# A nanobody between a strand and a helix: an interface read edit by edit

## The site

The target is a DUF1292 domain-containing protein from Clostridia, and the sequence shown may be only one domain of it. The site sets a binder two problems at once. One part is a strand whose backbone can hydrogen-bond with a partner, with small, polar and acidic side chains along it. Beside it lies a helical surface with greasy and aromatic side chains. Charges of both signs surround these parts, so a side chain that suits one spot may be repelled a short distance away.

The binder is a nanobody, which meets the target through two of its loops, CDR2 and CDR3. Every structure and every outcome below was computed; the changes in binding are predictions that nobody has measured.

Target sequence: MRQAEKTDEQIIRTEMCDAEGYRYTYDLLTRESRATASYRLPLYSVRVTLVTPEGKETTAELSDVFADPGRAILFFDHIRENLATPIDLPYIFEDEFHS

Starting nanobody sequence: DVQLVESGGGLVQAGGSLRVSCAASGRTDSIGTMGWFRQAPGKEREFVAAINWIIGITYYADSVKGRFTISRDSAKNTVYLQMNSLKPEDTAVYYCAADTIIRVGRYWREELFDYWGQGTQVTVSS

Residues are numbered straight along each chain, not by an antibody scheme. On the target, the strand residues are T58 to S63, the helical ones include P86, I87, P90, Y91, F93 and E94, and K6 and D64 lie in loops. In the starting design, CDR2 lay over the helical residues, while CDR3 ran beside the strand. Each candidate below was compared with the reference, the best design so far.

## CDR3 along the strand

The first candidate carried R103→W. In the starting design, binder R103 formed a salt bridge with target E61 and a hydrogen bond to S63. The calculation saw essentially no change, and the reference stayed as it was. W103 lay against K6, E61 and S63, and binder D99 gained a salt bridge with K6. The broad aromatic surface probably made up for the lost charge pairing.

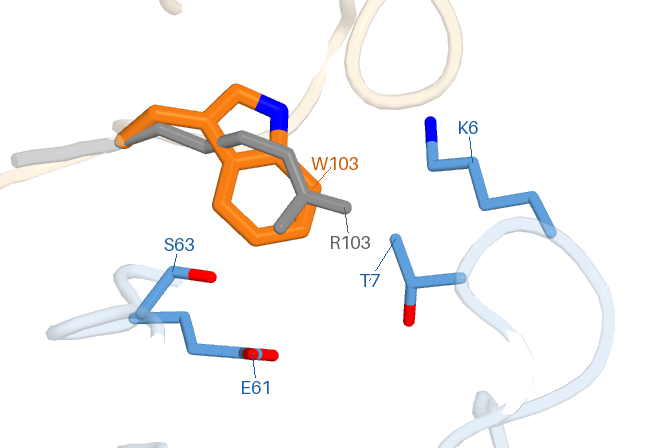
Close-up of R103→W, with the old side chain in gray, the new one in orange and target residues K6, T7, E61 and S63 in blue. Only one of the repeated predictions is pictured each time, with dashes for its possible hydrogen bonds; the text counts only contacts that most of the models share.

The next candidate combined I101→R + R106→Y + E111→K. I101 had rested against T59, A60 and E61, while R106 and E111 made only slight contact with S63 and K6. The trio was predicted to destabilize the complex strongly, so it was not kept. The model gave no reliable placement on the target, so the new contacts are unknown. K111 would have brought a positive charge towards K6, a plausible problem, but the three edits cannot be separated.

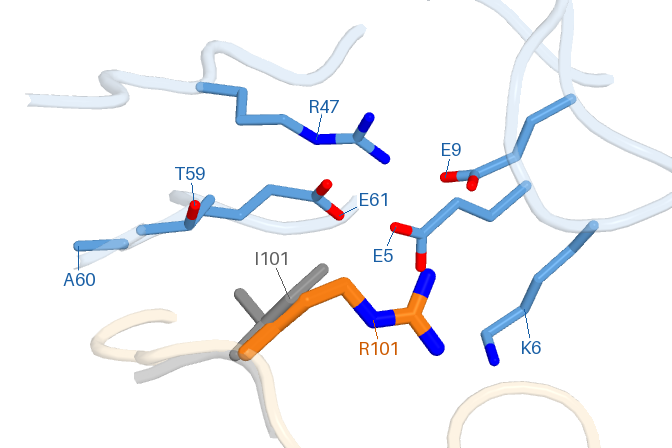
Close-up of I101→R, laid onto the earlier design's pose, with target residues E5, K6, E9, R47, T59, A60 and E61.

R103→N came next, on its own, replacing the same arginine that paired with E61 and S63. It was strongly disfavored by the calculation, and the reference kept R103. Again the binding position could not be modelled reliably. Asparagine has neither arginine's charge nor tryptophan's large surface, which may be why it could not stand in for either.

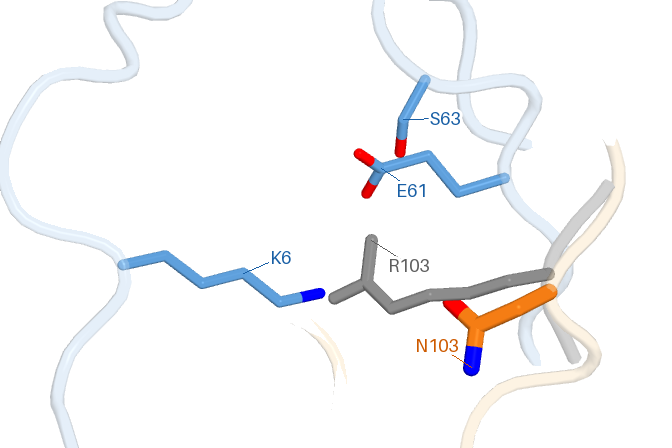
Close-up of R103→N, with target residues K6, E61 and S63.

Another candidate joined D99→E + R103→K + F113→W. Of the three original residues, only R103 had steady contacts, those with E61 and S63. The candidate came out far behind in the prediction and was dropped. With no dependable pose, the contacts explain little. Lysine keeps the positive charge at 103, so charge alone was evidently not enough to rescue this combination, though any of the edits could be at fault.

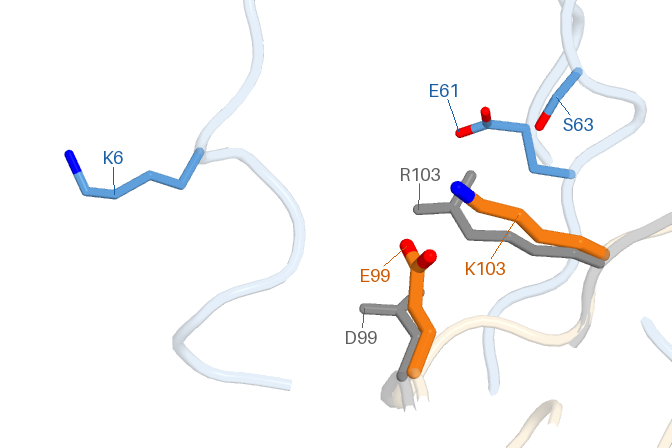
Close-up of R103→K and D99→E, with target residues K6, E61 and S63.

G105→E + Y107→R + R109→Y altered the far end of the loop. G105 had lightly met S63 and V65, Y107 had lain against D64, and R109 had formed salt bridges with D8 and D64 despite the like charge of R31 nearby. The predicted effect was strongly negative, and the reference was unchanged. No trustworthy pose emerged. Losing R109's positive charge beside two aspartates is a likely contributor, but not an isolated one.

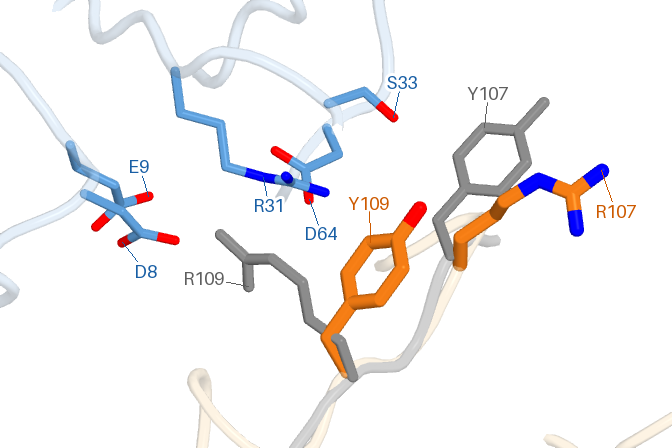
Close-up of R109→Y and Y107→R, laid onto the earlier design's pose, with target residues D8, E9, R31, S33 and D64.

The same stretch was edited again with G105→N + Y107→R + F113→L. G105 and Y107 had the contacts just described, and F113 had no steady one. This candidate, too, was predicted to destabilize the complex by a large margin, and it was set aside. Yet N105 hydrogen-bonded to the backbone of S63, and R107 to the backbone of D64. The contacts do not explain the result: new hydrogen bonds are no guarantee of a better prediction.

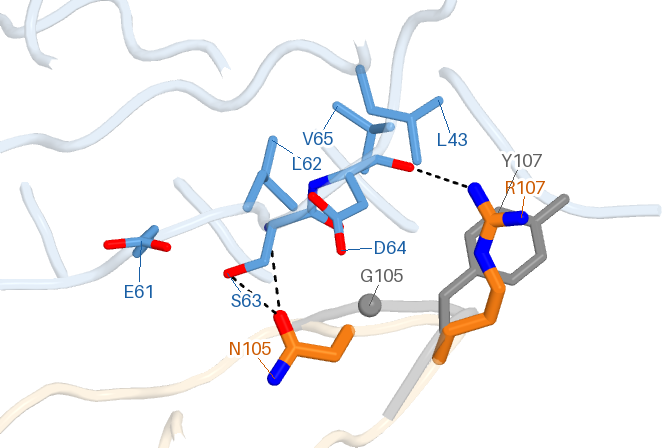
Close-up of G105→N and Y107→R, with target residues L43, E61, L62, S63, D64 and V65.

V104→I was a single edit at a residue whose backbone hydrogen-bonded with the backbone of E61 and S63, while its side chain met L62, P90 and F93. The edit was predicted to stabilize the complex, and I104 entered the reference. All the listed contacts were retained. The likely gain is one extra carbon of greasy surface against greasy neighbors.

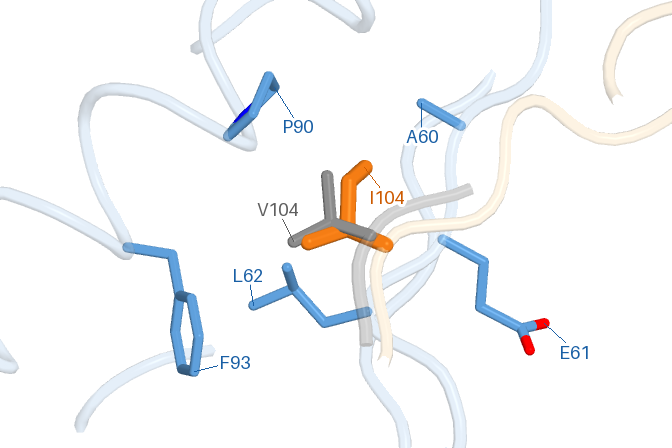
Close-up of V104→I, with target residues A60, E61, L62, P90 and F93.

I101→T was then tried on that new reference. I101 still lay against T59, A60 and E61. The candidate came out ahead in the prediction, so T101 was carried forward with I104. T101 touched the same three residues, while binder I57 gained contact with E94 and R106 with V65. A smaller, partly polar side chain may simply suit this mixed patch better than a fully greasy one.

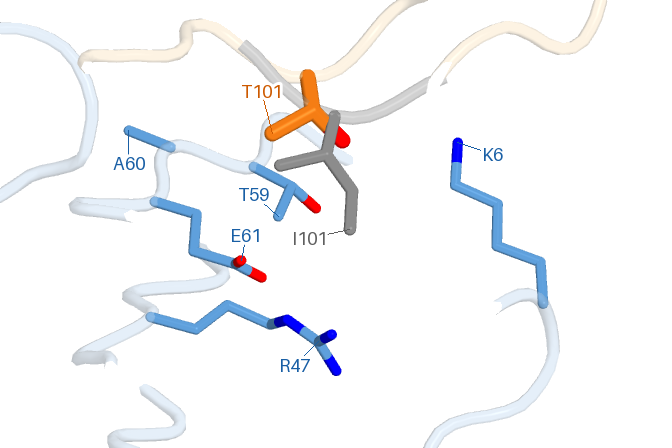
Close-up of I101→T, with target residues K6, R47, T59, A60 and E61.

## CDR2 over the helical surface

I55→Q moved attention to CDR2, where I55 had rested on P90 and Y91. Made alone, the edit was strongly disfavored by the calculation, and I55 stayed. Q55 hydrogen-bonded to the backbone of I87 and kept Y91, but lost P90. The whole pose also shifted: I57 lost E94, R103 lost its packing against S63, and R109 lost its salt bridge with D8. The new hydrogen bond probably did not repay the lost greasy contact, although the shift makes any single cause uncertain.

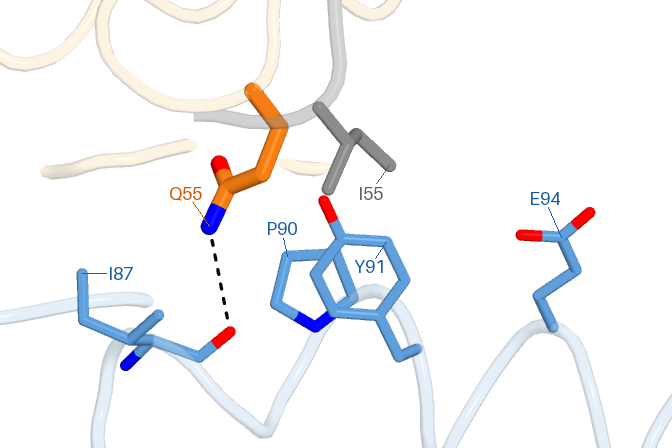
Close-up of I55→Q, with target residues I87, P90, Y91 and E94.

The same edit returned in company, as N52→L + I55→Q + G105→T. N52 had only grazed P90, I55 had lain on P90 and Y91, and G105 had lightly met S63. Together they were favored by the calculation, and all three joined the reference. L52 now covered P90, Q55 touched P90 and Y91 while hydrogen-bonding to the backbone of I87, and T105 hydrogen-bonded to the backbone of S63. R109 again lost D8, so that loss need not be decisive. L52's greasy cover on P90 may have helped to accommodate glutamine, but credit belongs to the set.

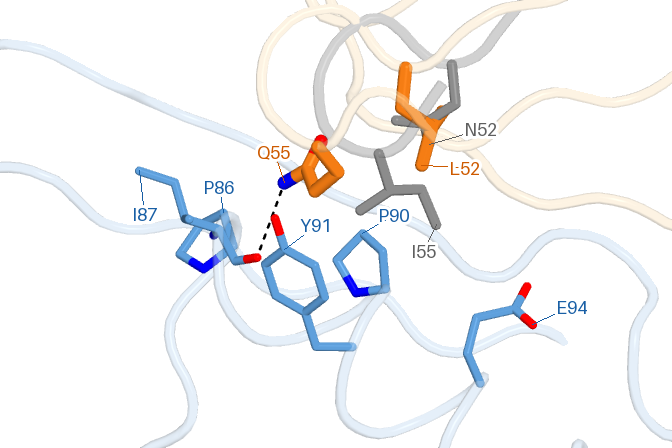
Close-up of I55→Q and N52→L, with target residues P86, I87, P90, Y91 and E94.

I54→V trimmed a neighboring side chain that lay against I87. The predicted effect was negligible, and the reference kept I54. V54 still met I87, which suggests that either branched, greasy side chain can serve here.

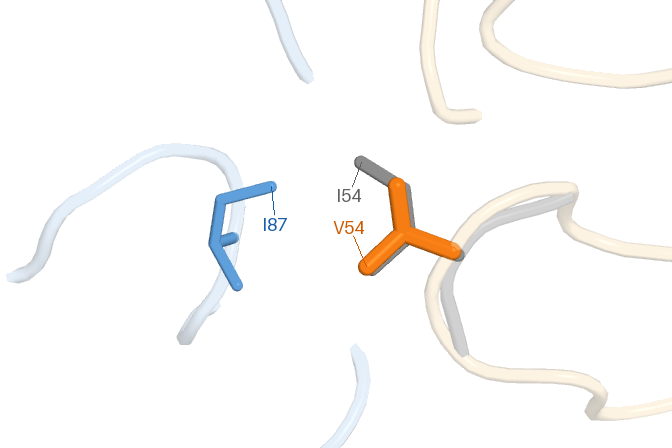
Close-up of I54→V, with target residue I87.

## The CDR3 tip between strand and helix

I102→L + Y107→L + R109→T touched three residues with substantial roles. I102 hydrogen-bonded through its backbone with the backbone of T59 and E61, and its side chain met A60, P86, I87 and P90. Y107 lay against L43 and D64, and R109 held a salt bridge with D64. The trio came out far behind in the prediction and was not adopted. L102 kept the backbone bonds but lost P86 and P90, while L107 and T109 had no steady contact at all. The loss of charge pairing with D64 probably mattered, but the edits cannot be ranked.

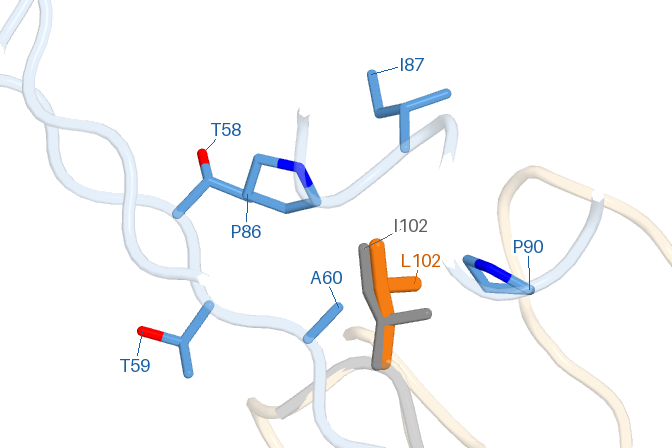
Close-up of I102→L, with target residues T58, T59, A60, P86, I87 and P90.

I57→L + I102→G + Y107→F changed the tip differently. I57 had rested on Y91, and I102 and Y107 had the contacts just given. The combination was predicted to destabilize the complex strongly, leaving the reference in place. L57 still met Y91, but G102 made only faint contact with the strand and lost its backbone hydrogen bonds, and F107 retained just a trace of D64. Glycine has no side chain to fill the space beside the helix, a likely part of the cost.

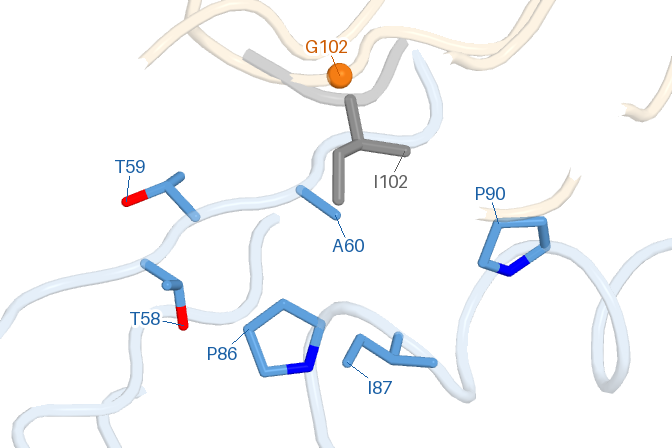
Close-up of I102→G, with target residues T58, T59, A60, P86, I87 and P90.

I102→A + T105→Q + D114→S paired another small residue at the tip with two other edits. T105 had hydrogen-bonded to the backbone of S63, and D114 had a salt bridge with K6 and a hydrogen bond to Q3. The predicted effect was negative, though less severe than for the previous two candidates, and none of the edits was kept. A102 preserved the backbone bonds but touched only A60; Q105 lost its hydrogen bond, and S114 kept only a hydrogen bond to K6. Alanine's smaller greasy surface is one plausible cost among several.

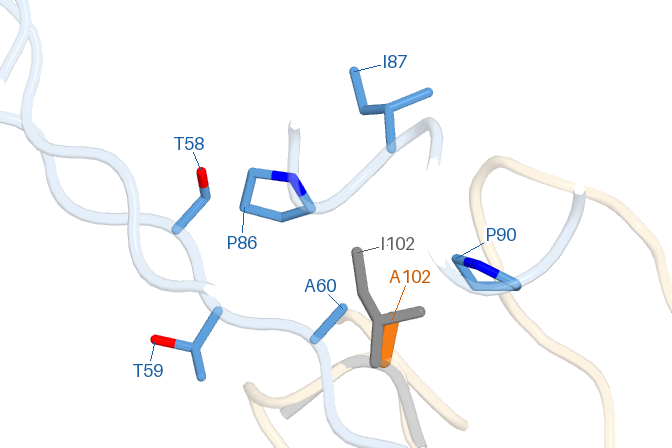
Close-up of I102→A, with target residues T58, T59, A60, P86, I87 and P90.

## The CDR3 flank near K6

E111→G removed a negative side chain that made only slight contact with K6. The calculation put the candidate level with the reference, which was left alone. G111 touched K6 just as lightly, so the acidic group was probably too loosely engaged to matter much.

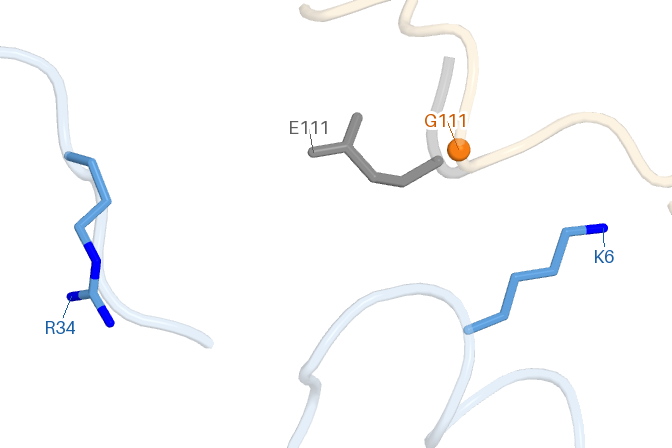
Close-up of E111→G, with target residues K6 and R34.

I57→V + T100→W + L112→V spanned both loops. I57 had rested on Y91, T100 had brushed T59, and L112 had hydrogen-bonded to K6 through its own backbone. The candidate came out behind in the prediction and was discarded. V57 lost its steady contact, W100 gained nothing beyond a light touch on T59, and V112 kept the backbone bond while packing against K6. The shorter V57 losing Y91 is a reasonable suspect, not a proven one.

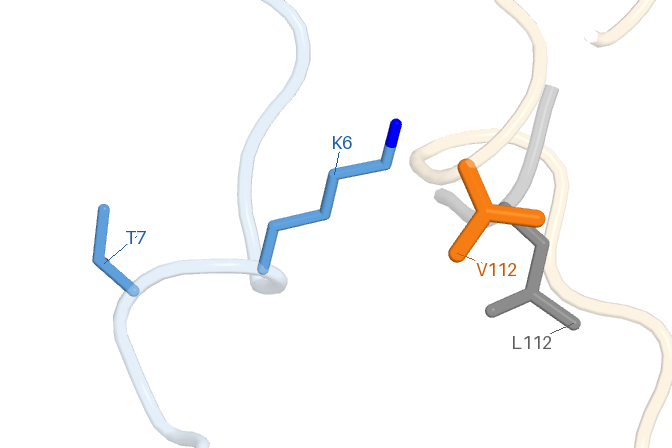
Close-up of L112→V, with target residues K6 and T7.

L112→Q tested that last position alone, where the reference leucine made its backbone hydrogen bond to K6. The predicted change was too small to separate the two, and L112 remained. Q112 lost the hydrogen bond and only lightly met K6 and S63. That bond therefore seems to contribute little to the prediction.

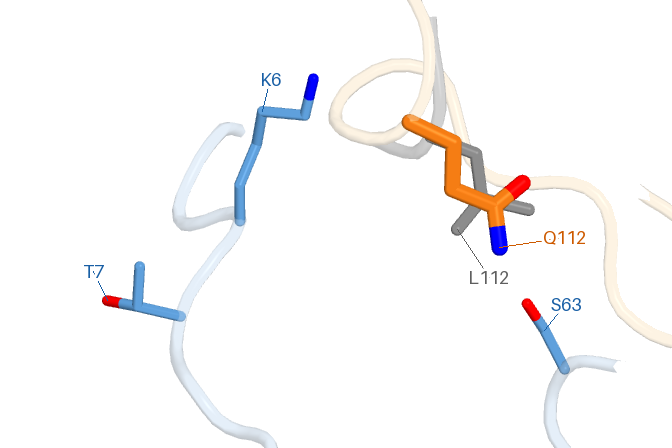
Close-up of L112→Q, with target residues K6, T7 and S63.

## CDR2 position 55 beside I87

Q55→I restored the original residue, now alongside L52 and T105. Q55 had hydrogen-bonded to the backbone of I87 and lain against P90 and Y91. The reversal was predicted to destabilize the complex, and Q55 was retained. I55 still met P90 and Y91 but could not replace the side-chain hydrogen bond; I54 lost I87, and I102 lost both I87 and P90. In this setting, glutamine's polar group probably earned its place.

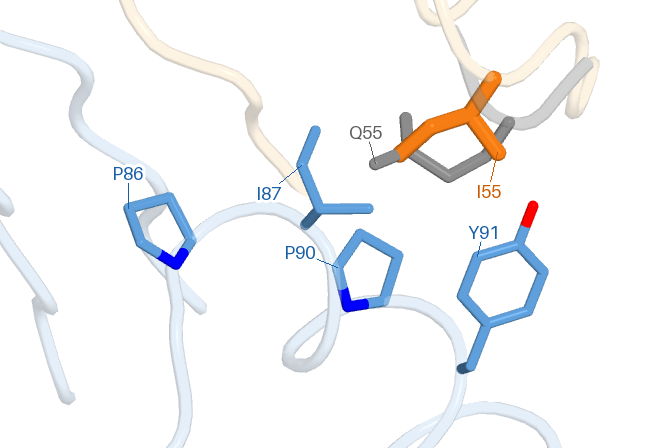
Close-up of Q55→I, with target residues P86, I87, P90 and Y91.

## The complete design

The overall best design was the reference carrying N52→L, I55→Q, I101→T, V104→I and G105→T. Taken together, these edits were predicted to stabilize the complex by a large margin over the starting nanobody, and the interface was modelled with confidence.

Best nanobody sequence: DVQLVESGGGLVQAGGSLRVSCAASGRTDSIGTMGWFRQAPGKEREFVAAILWIQGITYYADSVKGRFTISRDSAKNTVYLQMNSLKPEDTAVYYCAADTTIRITRYWREELFDYWGQGTQVTVSS

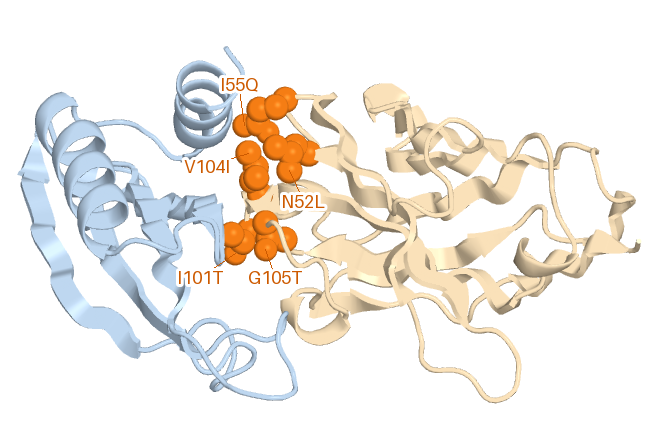
The whole complex, with the target in pale blue, the binder in pale orange and the side chains that differ from the start as orange spheres.

## What this target wants from a binder

The predictions favor a CDR3 that bonds to the strand through its backbone and fills the neighboring greasy surface with its side chains. Position 104 is the clearest case: isoleucine improved on valine beside L62, P90 and F93. Isoleucine also looks valuable at 102, where leucine, glycine and alanine all appeared in disfavored candidates and all lost helix contacts, though none was tested alone. At 101, threonine was preferred to isoleucine against T59, A60 and E61.

Position 103 needs substantial reach or surface near E61 and S63. Arginine and tryptophan performed alike, asparagine did badly, and lysine failed only in a combination. Threonine at 105 is promising for its hydrogen bond to S63, but its benefit was never isolated, and asparagine made a similar bond in a losing set. It seems prudent to keep Y107 and the positive charge of R109 near D64, since every candidate that altered them fell behind, always with other edits present.

In CDR2, the predictions favor greasy cover on P90 and I87, with isoleucine or valine acceptable at 54. Glutamine at 55 depends on its surroundings: it hurt alone, yet helped once L52 and T105 were present. Keeping I57 against Y91 is sensible, though its replacements were tested only in groups.

Near K6, positions 111 and 112 tolerated single changes, so they are poor places to expect large gains. What to avoid is added positive charge beside K6, small residues where the helix needs filling, and the assumption that one more hydrogen bond must improve the prediction.